How does a small helical protein hold on to a surface that is partly oily and partly polar? This site on a MarR family transcriptional regulator from Spirochaetales mixes aromatic and aliphatic side chains with hydroxyls and charges. A binder must cover the former without stranding the latter away from water or a partner.

The target: MKNELHNELLHSLFMLKKFTHTFRPAVPPKEDEMSLVSFTLLYYIKEHKGDLSGEKIRNALSVTKPAVSQMLAVLEKKGFLTREINKENRRCIVLSLTEKGTRFIEKTEKETEKRLAGIISRFGKNETRSLITLINRFLAITEER

Our starting minibinder, of 73 residues: SSFLGGMTPDELKEYLFRTNFQAALEYDRRAARAAANGGSEEEKEELEDMYRFLRFSLFLMPIVNIIIRRIQQ

Modelled complex:
């Protein structure tokens, strides 16, 4: 059987695609499945620690006011976040994750970090840095004309 | 000339949030339309593949930032 570099590269790229299907983060249980947009919004709020206005979210994520309002209402009803009036500016809403929302995001982060740390540990720190360098070099070539 | 070289880590994170969020909105729109109109088996398979990839991409992006900071140290 003839092994050509093109065939080996294509096989490896296919196996990388397969990795994205099997690398599953810890998301809500099936019976309470969270939409991808809701998950992203919740995580965005977590990263900004409640220092958000609806306008900032709409601008940052390029989404309409009705859509943001609906998504926030769903998350609030499910107990993932709360909305509070800013004590110094009553026209502003402060978004905060509840303990349930915080635990959900932290659990997801910890499980993914643990899995990645295990992969890096077994693969090797130096080997991981080399892989990153090669990927960046390869991608830079694919962006050239 | 450099796509990544022109962004701070915070700018890259905001860009990834926006692009992944918009992709998730597009998925939701297509999935809702397919459910309402009885999409073909091919379309349902494509949506399932898109969902799996978006789930991976959306979940991975904030963690990529964490990993980058750890590697840079």
């Amino acid at each position: 059987m003839k092994n050509e570099l093109h065939n080996e590269l294509l096989h490896s790229l296919f196996m990388l695609k397969k990795f994205t299907h099997t690398f599953r983060p810890a998301v809500p249980p099936k019976e309470d499945e969270m939409s991808l947009v809701s998950f992203t919004l919740l995580y965005y709020i977590k990263e900004h620690k409640g220092d958000l206005s609806g306008e900032k979210i709409r601008n940052a994520l390029s989404v309409t006011k009705p859509a943001v309002s609906q998504m926030l209402a769903v998350l609030e009803k499910k107990g993932f976040l709360t909305r509070e009036i800013n004590k110094e500016n009553r026209r502003c809403i402060v978004l905060s994750l509840t303990e349930k929302g915080t635990r959900f995001i932290e659990k997801t982060e910890k499980e993914t970090e643990k899995r990645l740390a295990g992969i890096i540990s077994r693969f090797g720190k130096n080997e991981t840095r080399s892989l990153i360098t090669l990927i960046n070099r390869f991608l830079a070539i694919t962006e050239e004309r | 000339s450099s796509f990544l070289g022109g962004m701070t880590p915070d700018e890259l994170k905001e860009y990834l949030f926006r692009t992944n969020f918009q992709a998730a909105l597009e998925y939701d729109r297509r999935a809702a339309r397919a459910a309402a109109n009885g999409g073909s088996e091919e379309e349902k398979e494509e949506l399932e593949d898109m969902y799996r990839f978006l789930r991976f991409s959306l979940f991975l992006m904030p963690i990529v930032n964490i990993i980058i900071r750890r590697i840079q140290q």

Every structure and outcome here comes from computation rather than experiment. Each design is built on the current lead, initially the starting sequence, and all changes are in the binder.

## Design 1: R70→K

R70, in the binder's second helix, has no stable contact with the target. Does R70→K do anything to binding at all?

Prediction: Not really, and the lead stands. Lysine keeps the positive charge and likewise finds no lasting partner.

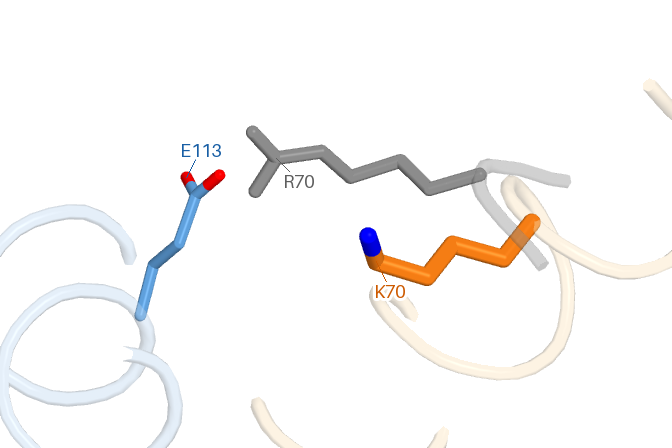
R70→K with target E113, showing the old side chain in gray, the new one in orange and the target residue in blue. Throughout, dashed lines are the polar contacts of just the one model drawn; the text goes by what most predictions agree on, which may be fewer bonds.

## Design 2: F56→A

F56, in the second helix, rests against target F19, T20 and F23. Does binding get worse or better with F56→A?

Prediction: Most likely neither, so F56 stays. Alanine reaches only target T20, and binder R52 loses target H21. The ring appears dispensable despite its aromatic neighbors.

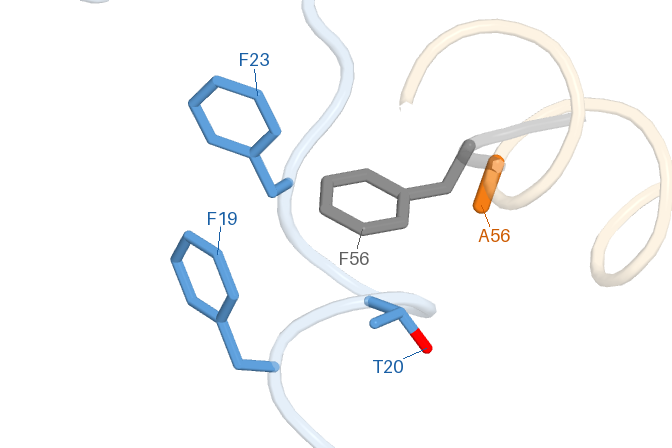
F56→A beside target F19, T20 and F23.

## Design 3: F3→E + F56→L

Binder F3 sits in a loop without a regular target partner, while F56 covers that aromatic patch. Is it fair to say that F3→E + F56→L outperforms the current lead?

Prediction: No, it is on par and is set aside. E3 stays unengaged, and leucine, also hydrophobic, preserves all three contacts. Binder D49 gains a salt bridge to target K17.

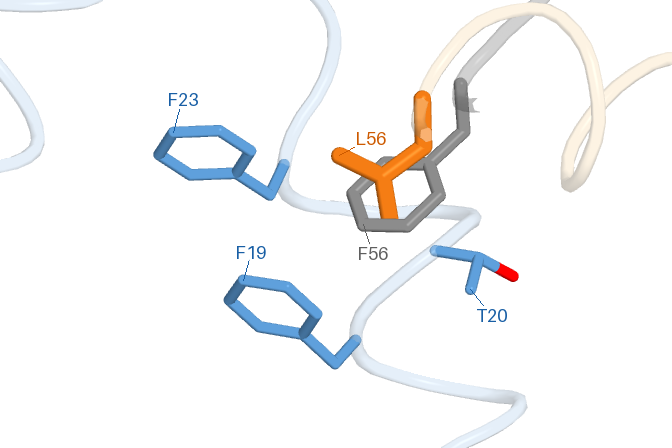
F56→L beside target F19, T20 and F23.

## Design 4: D28→E + R70→K

D28, in the first helix, only grazes target S35 and V37, and binder R70 is unpaired. Following D28→E + R70→K, how does the binder compare with the current lead?

Prediction: It binds comparably, and neither change is kept. The longer glutamate hydrogen-bonds to target S35 and the backbone of V37, and leans on V37. Binder D49 gains target H21, while binder R18 loses target A60. The new hydrogen bonds may merely replace bonds to water.

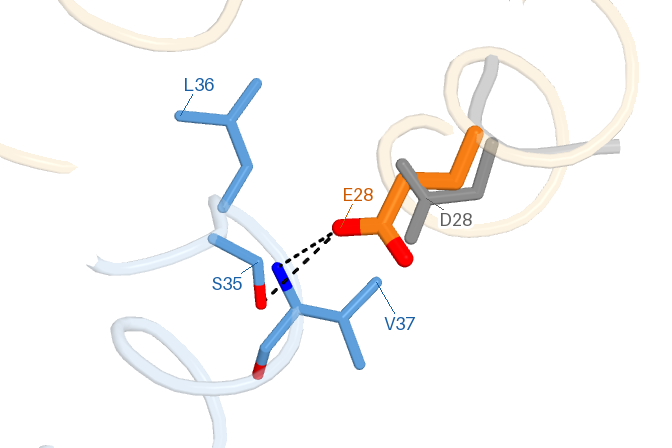
D28→E with target S35, L36 and V37.

## Design 5: F21→T

F21, in the first helix, nestles among target V37, T40, L61, V63 and M71. After F21→T, does binding go down?

Prediction: Yes, it does, and F21 stays. The variant cannot be placed reliably on the target, so its contacts are unknown. A small, polar threonine probably leaves this largely hydrophobic pocket underfilled.

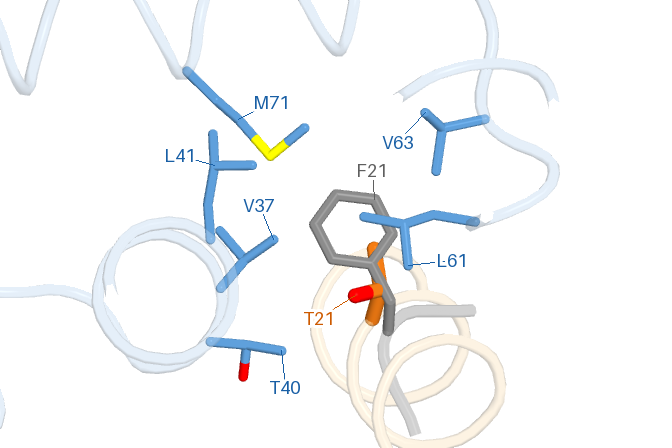
F21→T among target V37, T40, L41, L61, V63 and M71.

## Design 6: R18→L + L58→F

R18, in the first helix, lies along target A60, L61 and S62. L58, in the second, meets target L36 and T40. Does R18→L + L58→F make the binder stick better?

Prediction: No, binding worsens, and the pair is dropped. No dependable bound structure emerges. Phenylalanine may crowd the interface, or leucine may suit the polar groups around position 18 poorly; we cannot separate the two.

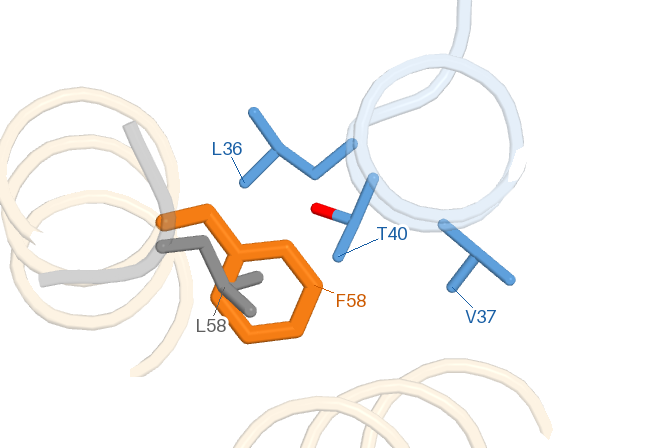
L58→F with target L36, V37 and T40.

## Design 7: F3→E + R18→K

Binder F3 has no settled contact, and R18 touches target A60, L61 and S62. Does F3→E + R18→K affect binding at all?

Prediction: Not really, so the lead holds. E3 remains free, while K18 keeps target L61 and hydrogen-bonds to S62, plausibly standing in for arginine as another long cation. Binder R52 comes near the similarly charged target R24.

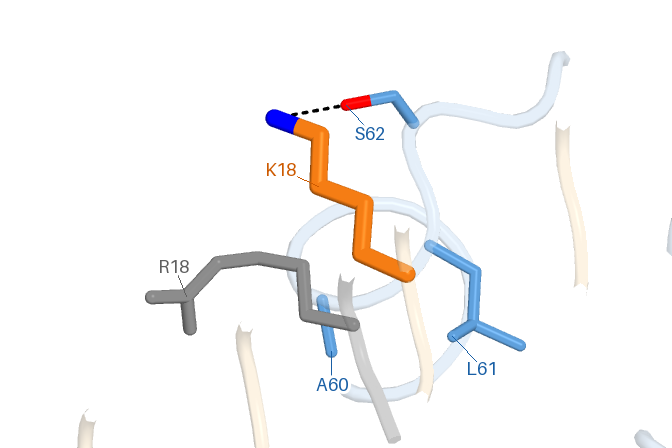
R18→K alongside target A60, L61 and S62.

## Design 8: R18→Y + F53→W

Binder R18 lines that same stretch, and F53, in the second helix, just brushes target T20. Is binding worse or better with R18→Y + F53→W?

Prediction: Most likely neither, and we keep the lead. Y18 touches only target L61, W53 settles against target T20, and binder Q22 loses its hydrogen bond to the backbone of target S62. Small gains and losses may cancel.

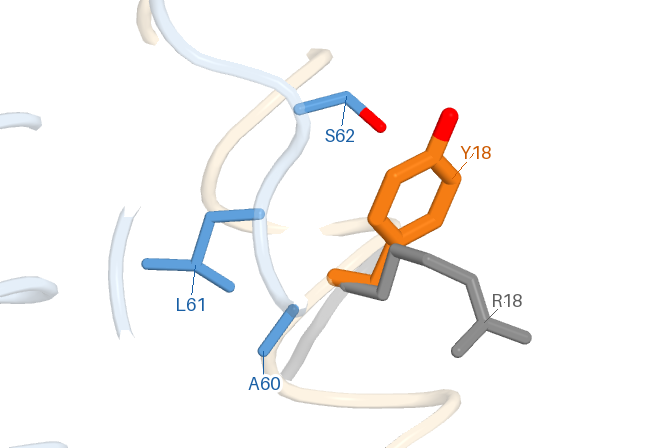
R18→Y alongside target A60, L61 and S62.

## Design 9: E14→S

E14, in the first helix, hydrogen-bonds to target Y44 and H48 and lies against the tyrosine. Can we say that E14→S outperforms the current lead?

Prediction: No, it underperforms, so E14 remains. The bound arrangement is too uncertain to read. Serine can form hydrogen bonds, but it is uncharged and probably too short to reach both partners.

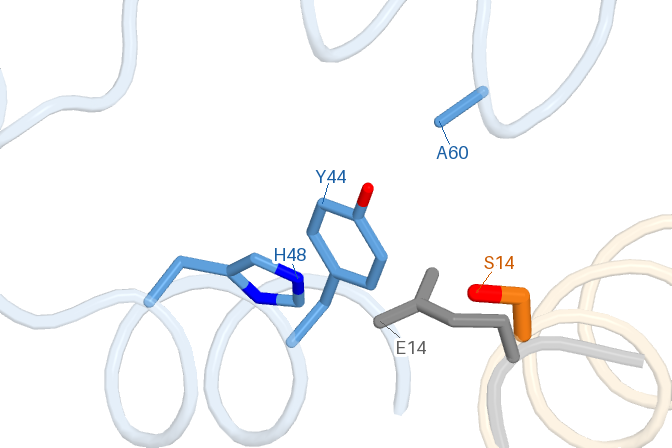
E14→S with target Y44, H48 and A60.

## Design 10: Q73→E

Q73 ends the binder chain and makes no persistent target contact. Following Q73→E, how does binding compare?

Prediction: It is comparable, and the change is not adopted. E73 is equally detached, its charge presumably left in water. Binder R18 loses target A60 at no evident cost.

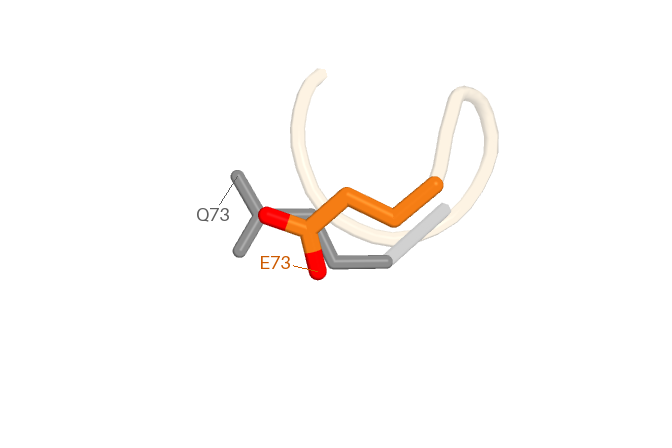
Q73→E, with no target residue near enough to draw.

## Design 11: R52→K

R52, in the second helix, leans on target H21. Does binding fall after R52→K?

Prediction: No, it stays level, and the lead is unchanged. Lysine meets the same histidine, so either long, flexible side chain seems to serve.

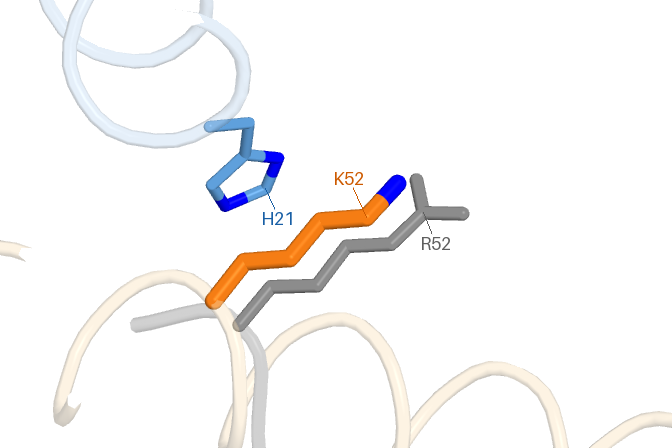
R52→K next to target H21.

## Design 12: R70→K + I71→Q

Neither R70 nor I71, late in the second helix, consistently reaches the target. Does R70→K + I71→Q improve the binder's grip?

Prediction: No, binding stays roughly where it was, and both changes are left behind. Neither replacement engages the target, which likely explains the indifference.

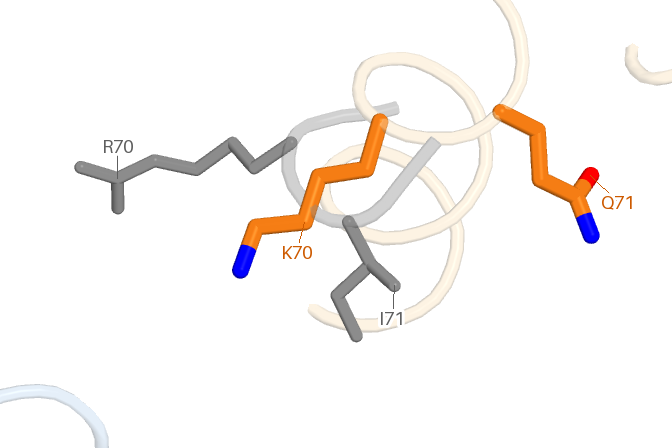
R70→K + I71→Q, with the old binder laid onto the new pose and no target residue close enough to draw.

## Design 13: F56→V

We return to binder F56 and its target neighbors F19, T20 and F23. Does F56→V do anything to binding?

Prediction: Not really, so F56 is retained. Valine holds target F19 and T20 but misses F23, and binder I66 picks up target E113. As with alanine and leucine, a smaller nonpolar group appears sufficient.

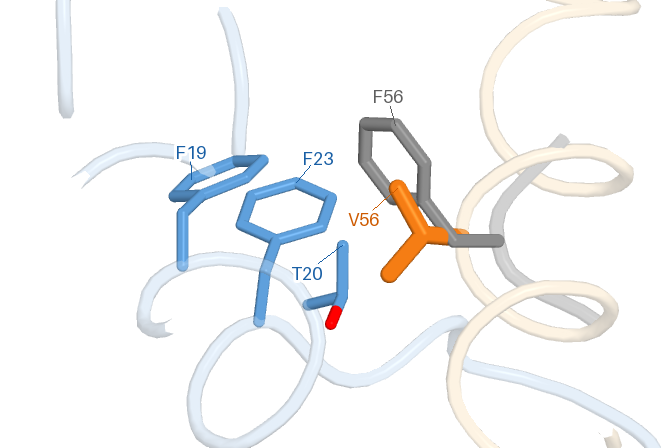
F56→V beside target F19, T20 and F23.

## Design 14: S57→A + N65→I

S57 and N65 both sit in the second helix without stable target contacts. Does binding get worse or better with S57→A + N65→I?

Prediction: Far better, most likely, and this becomes the current lead. I65 lies against target Y43 and E47, while A57 remains unengaged. Binder P62 gains target T112, binder I66 gains target E113, and binder R69 forms a salt bridge to target E109, although binder L58 loses target T40.

Isoleucine may extend the hydrophobic face over the tyrosine, and alanine may stabilize the helix. Since they arrive together, neither can claim the gain alone.

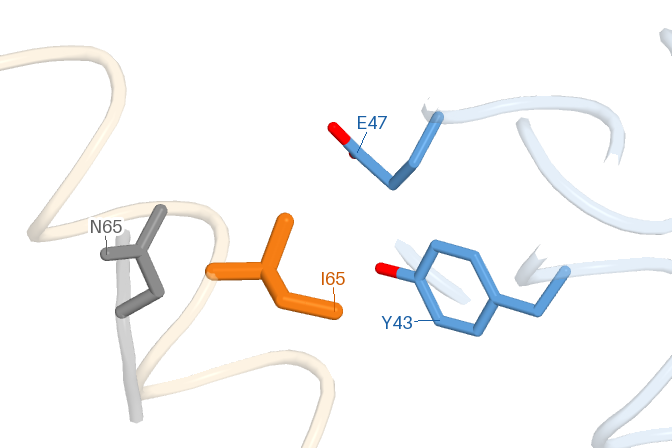
N65→I with target Y43 and E47.

## Design 15: F56→D

In the new lead, binder F56 still covers target F19, T20 and F23. Is it true that F56→D outperforms this lead?

Prediction: No, it underperforms and is discarded. Aspartate trades that packing for a hydrogen bond to target H21. Binder F59 shifts from target T112 to R24, binder L60 and I66 gain target T20 and T112 respectively, and binder R52 loses target H21. Alanine is tolerated in the earlier lead, so the likely trouble is a charge beside an oily patch, more than the missing ring.

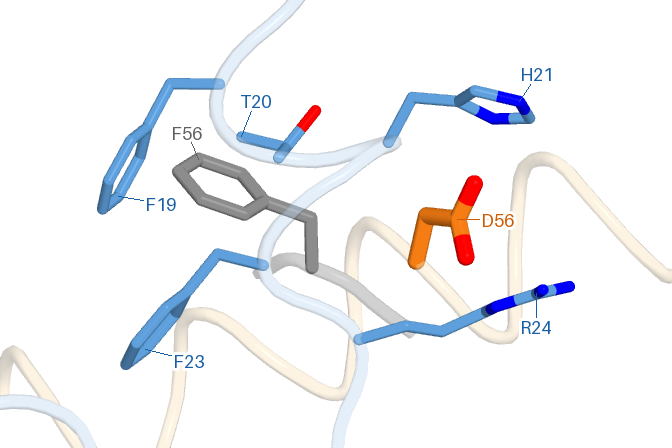
F56→D with target F19, T20, H21, F23 and R24.

## Design 16: P62→M

P62, within the second helix, touches target Y43 and T112. Following P62→M, how does the binder compare with the current lead?

Prediction: It binds better and takes over as lead. Methionine reaches target F39, Y43, T108 and E109, and binder R55 gains a hydrogen bond to the backbone of target P25. The flexible chain probably fills space that proline cannot, and restoring a backbone NH may also help the helix.

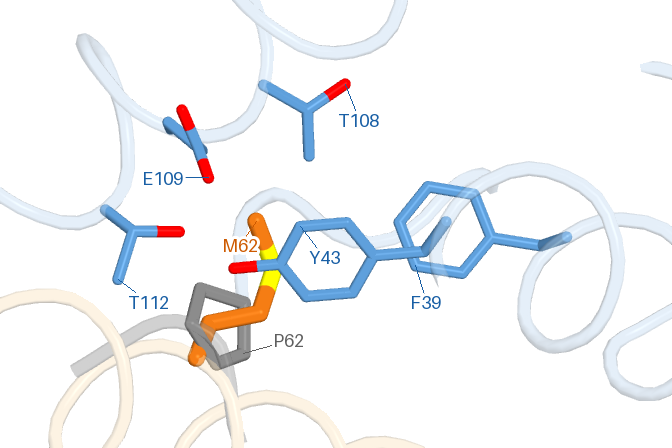
P62→M among target F39, Y43, T108, E109 and T112.

## Design 17: F53→S + R70→K

Binder F53 skims target T20, and binder R70 now has a salt bridge to target E113. Does binding drop after F53→S + R70→K?

Prediction: No, it holds level, and the lead stays. S53 hydrogen-bonds to target H21, and K70 preserves the bridge, suggesting that either positive side chain will do.

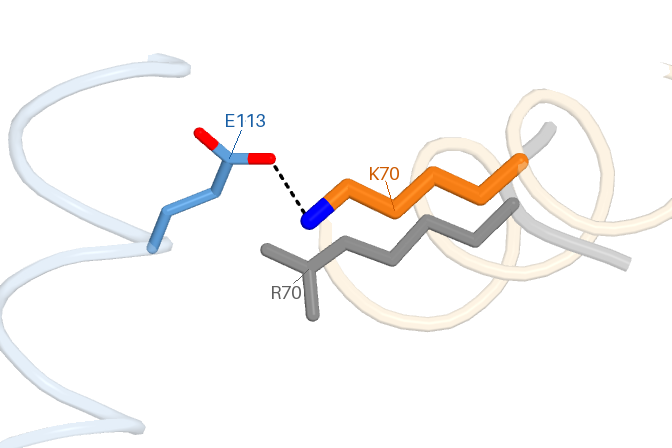
R70→K next to target E113.

## Design 18: M62→Y

Binder M62 sits among target F39, Y43, T108 and E109. Does M62→Y make the binder stick better?

Prediction: No, it makes binding worse, so methionine stays. Tyrosine touches target V27, F39, Y43, T108 and T112 but loses E109, and binder L58 parts from target V27. The rigid ring may fit awkwardly and displace its neighbor, or bury its hydroxyl without a partner.

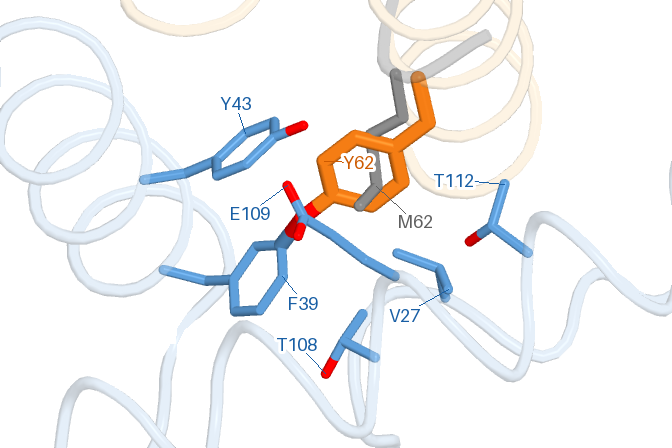
M62→Y among target V27, F39, Y43, T108, E109 and T112.

## Design 19: R18→K + D28→E

Binder R18 now rests on target L61 alone, and binder D28 scarcely reaches target S35 and V37. Does R18→K + D28→E alter binding at all?

Prediction: Not really, and neither change is carried forward. K18 keeps target L61 and hydrogen-bonds to S62, while E28 hydrogen-bonds to target S35 and touches V37. Again, the added polar contacts may only repay the cost of shedding water.

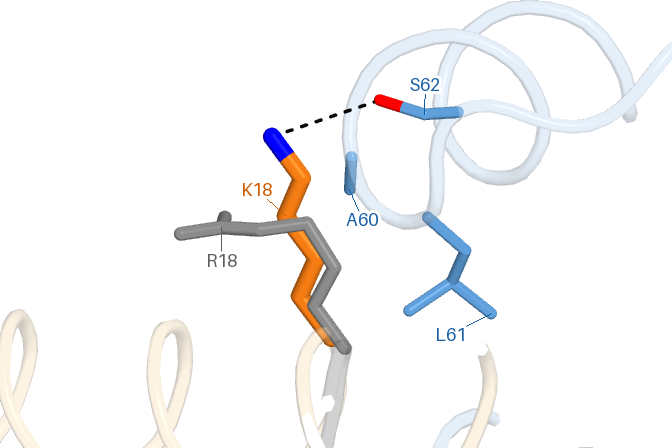
R18→K alongside target A60, L61 and S62.

## What does this target want?

The best overall is design 16, carrying S57→A + P62→M + N65→I and predicted to bind far better than the start.

Its sequence: SSFLGGMTPDELKEYLFRTNFQAALEYDRRAARAAANGGSEEEKEELEDMYRFLRFALFLMMIVIIIIRRIQQ

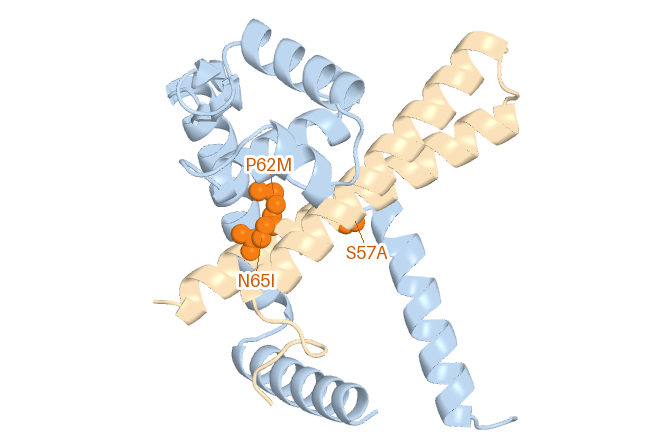
The whole final complex, with the target in pale blue, the binder in pale orange and the side chains that differ from the start as orange spheres.

On the binder's first helix, the predictions favor a large hydrophobic residue, F21, in the pocket around target V37, L61 and M71, and a long carboxylate, E14, reaching target Y44 and H48. On the second helix, they favor flexible, nonpolar M62 against target F39 and Y43, and the pairing of A57 with I65, which also meets target Y43.

Binder position 56 is predicted to accept nonpolar side chains of several sizes, while lysine for arginine, changes near the chain ends and extra hydrogen bonds from position 28 make little difference. The predictions argue against short polar residues at binder positions 14 and 21, aspartate at 56, tyrosine at 62, and the combination R18→L + L58→F.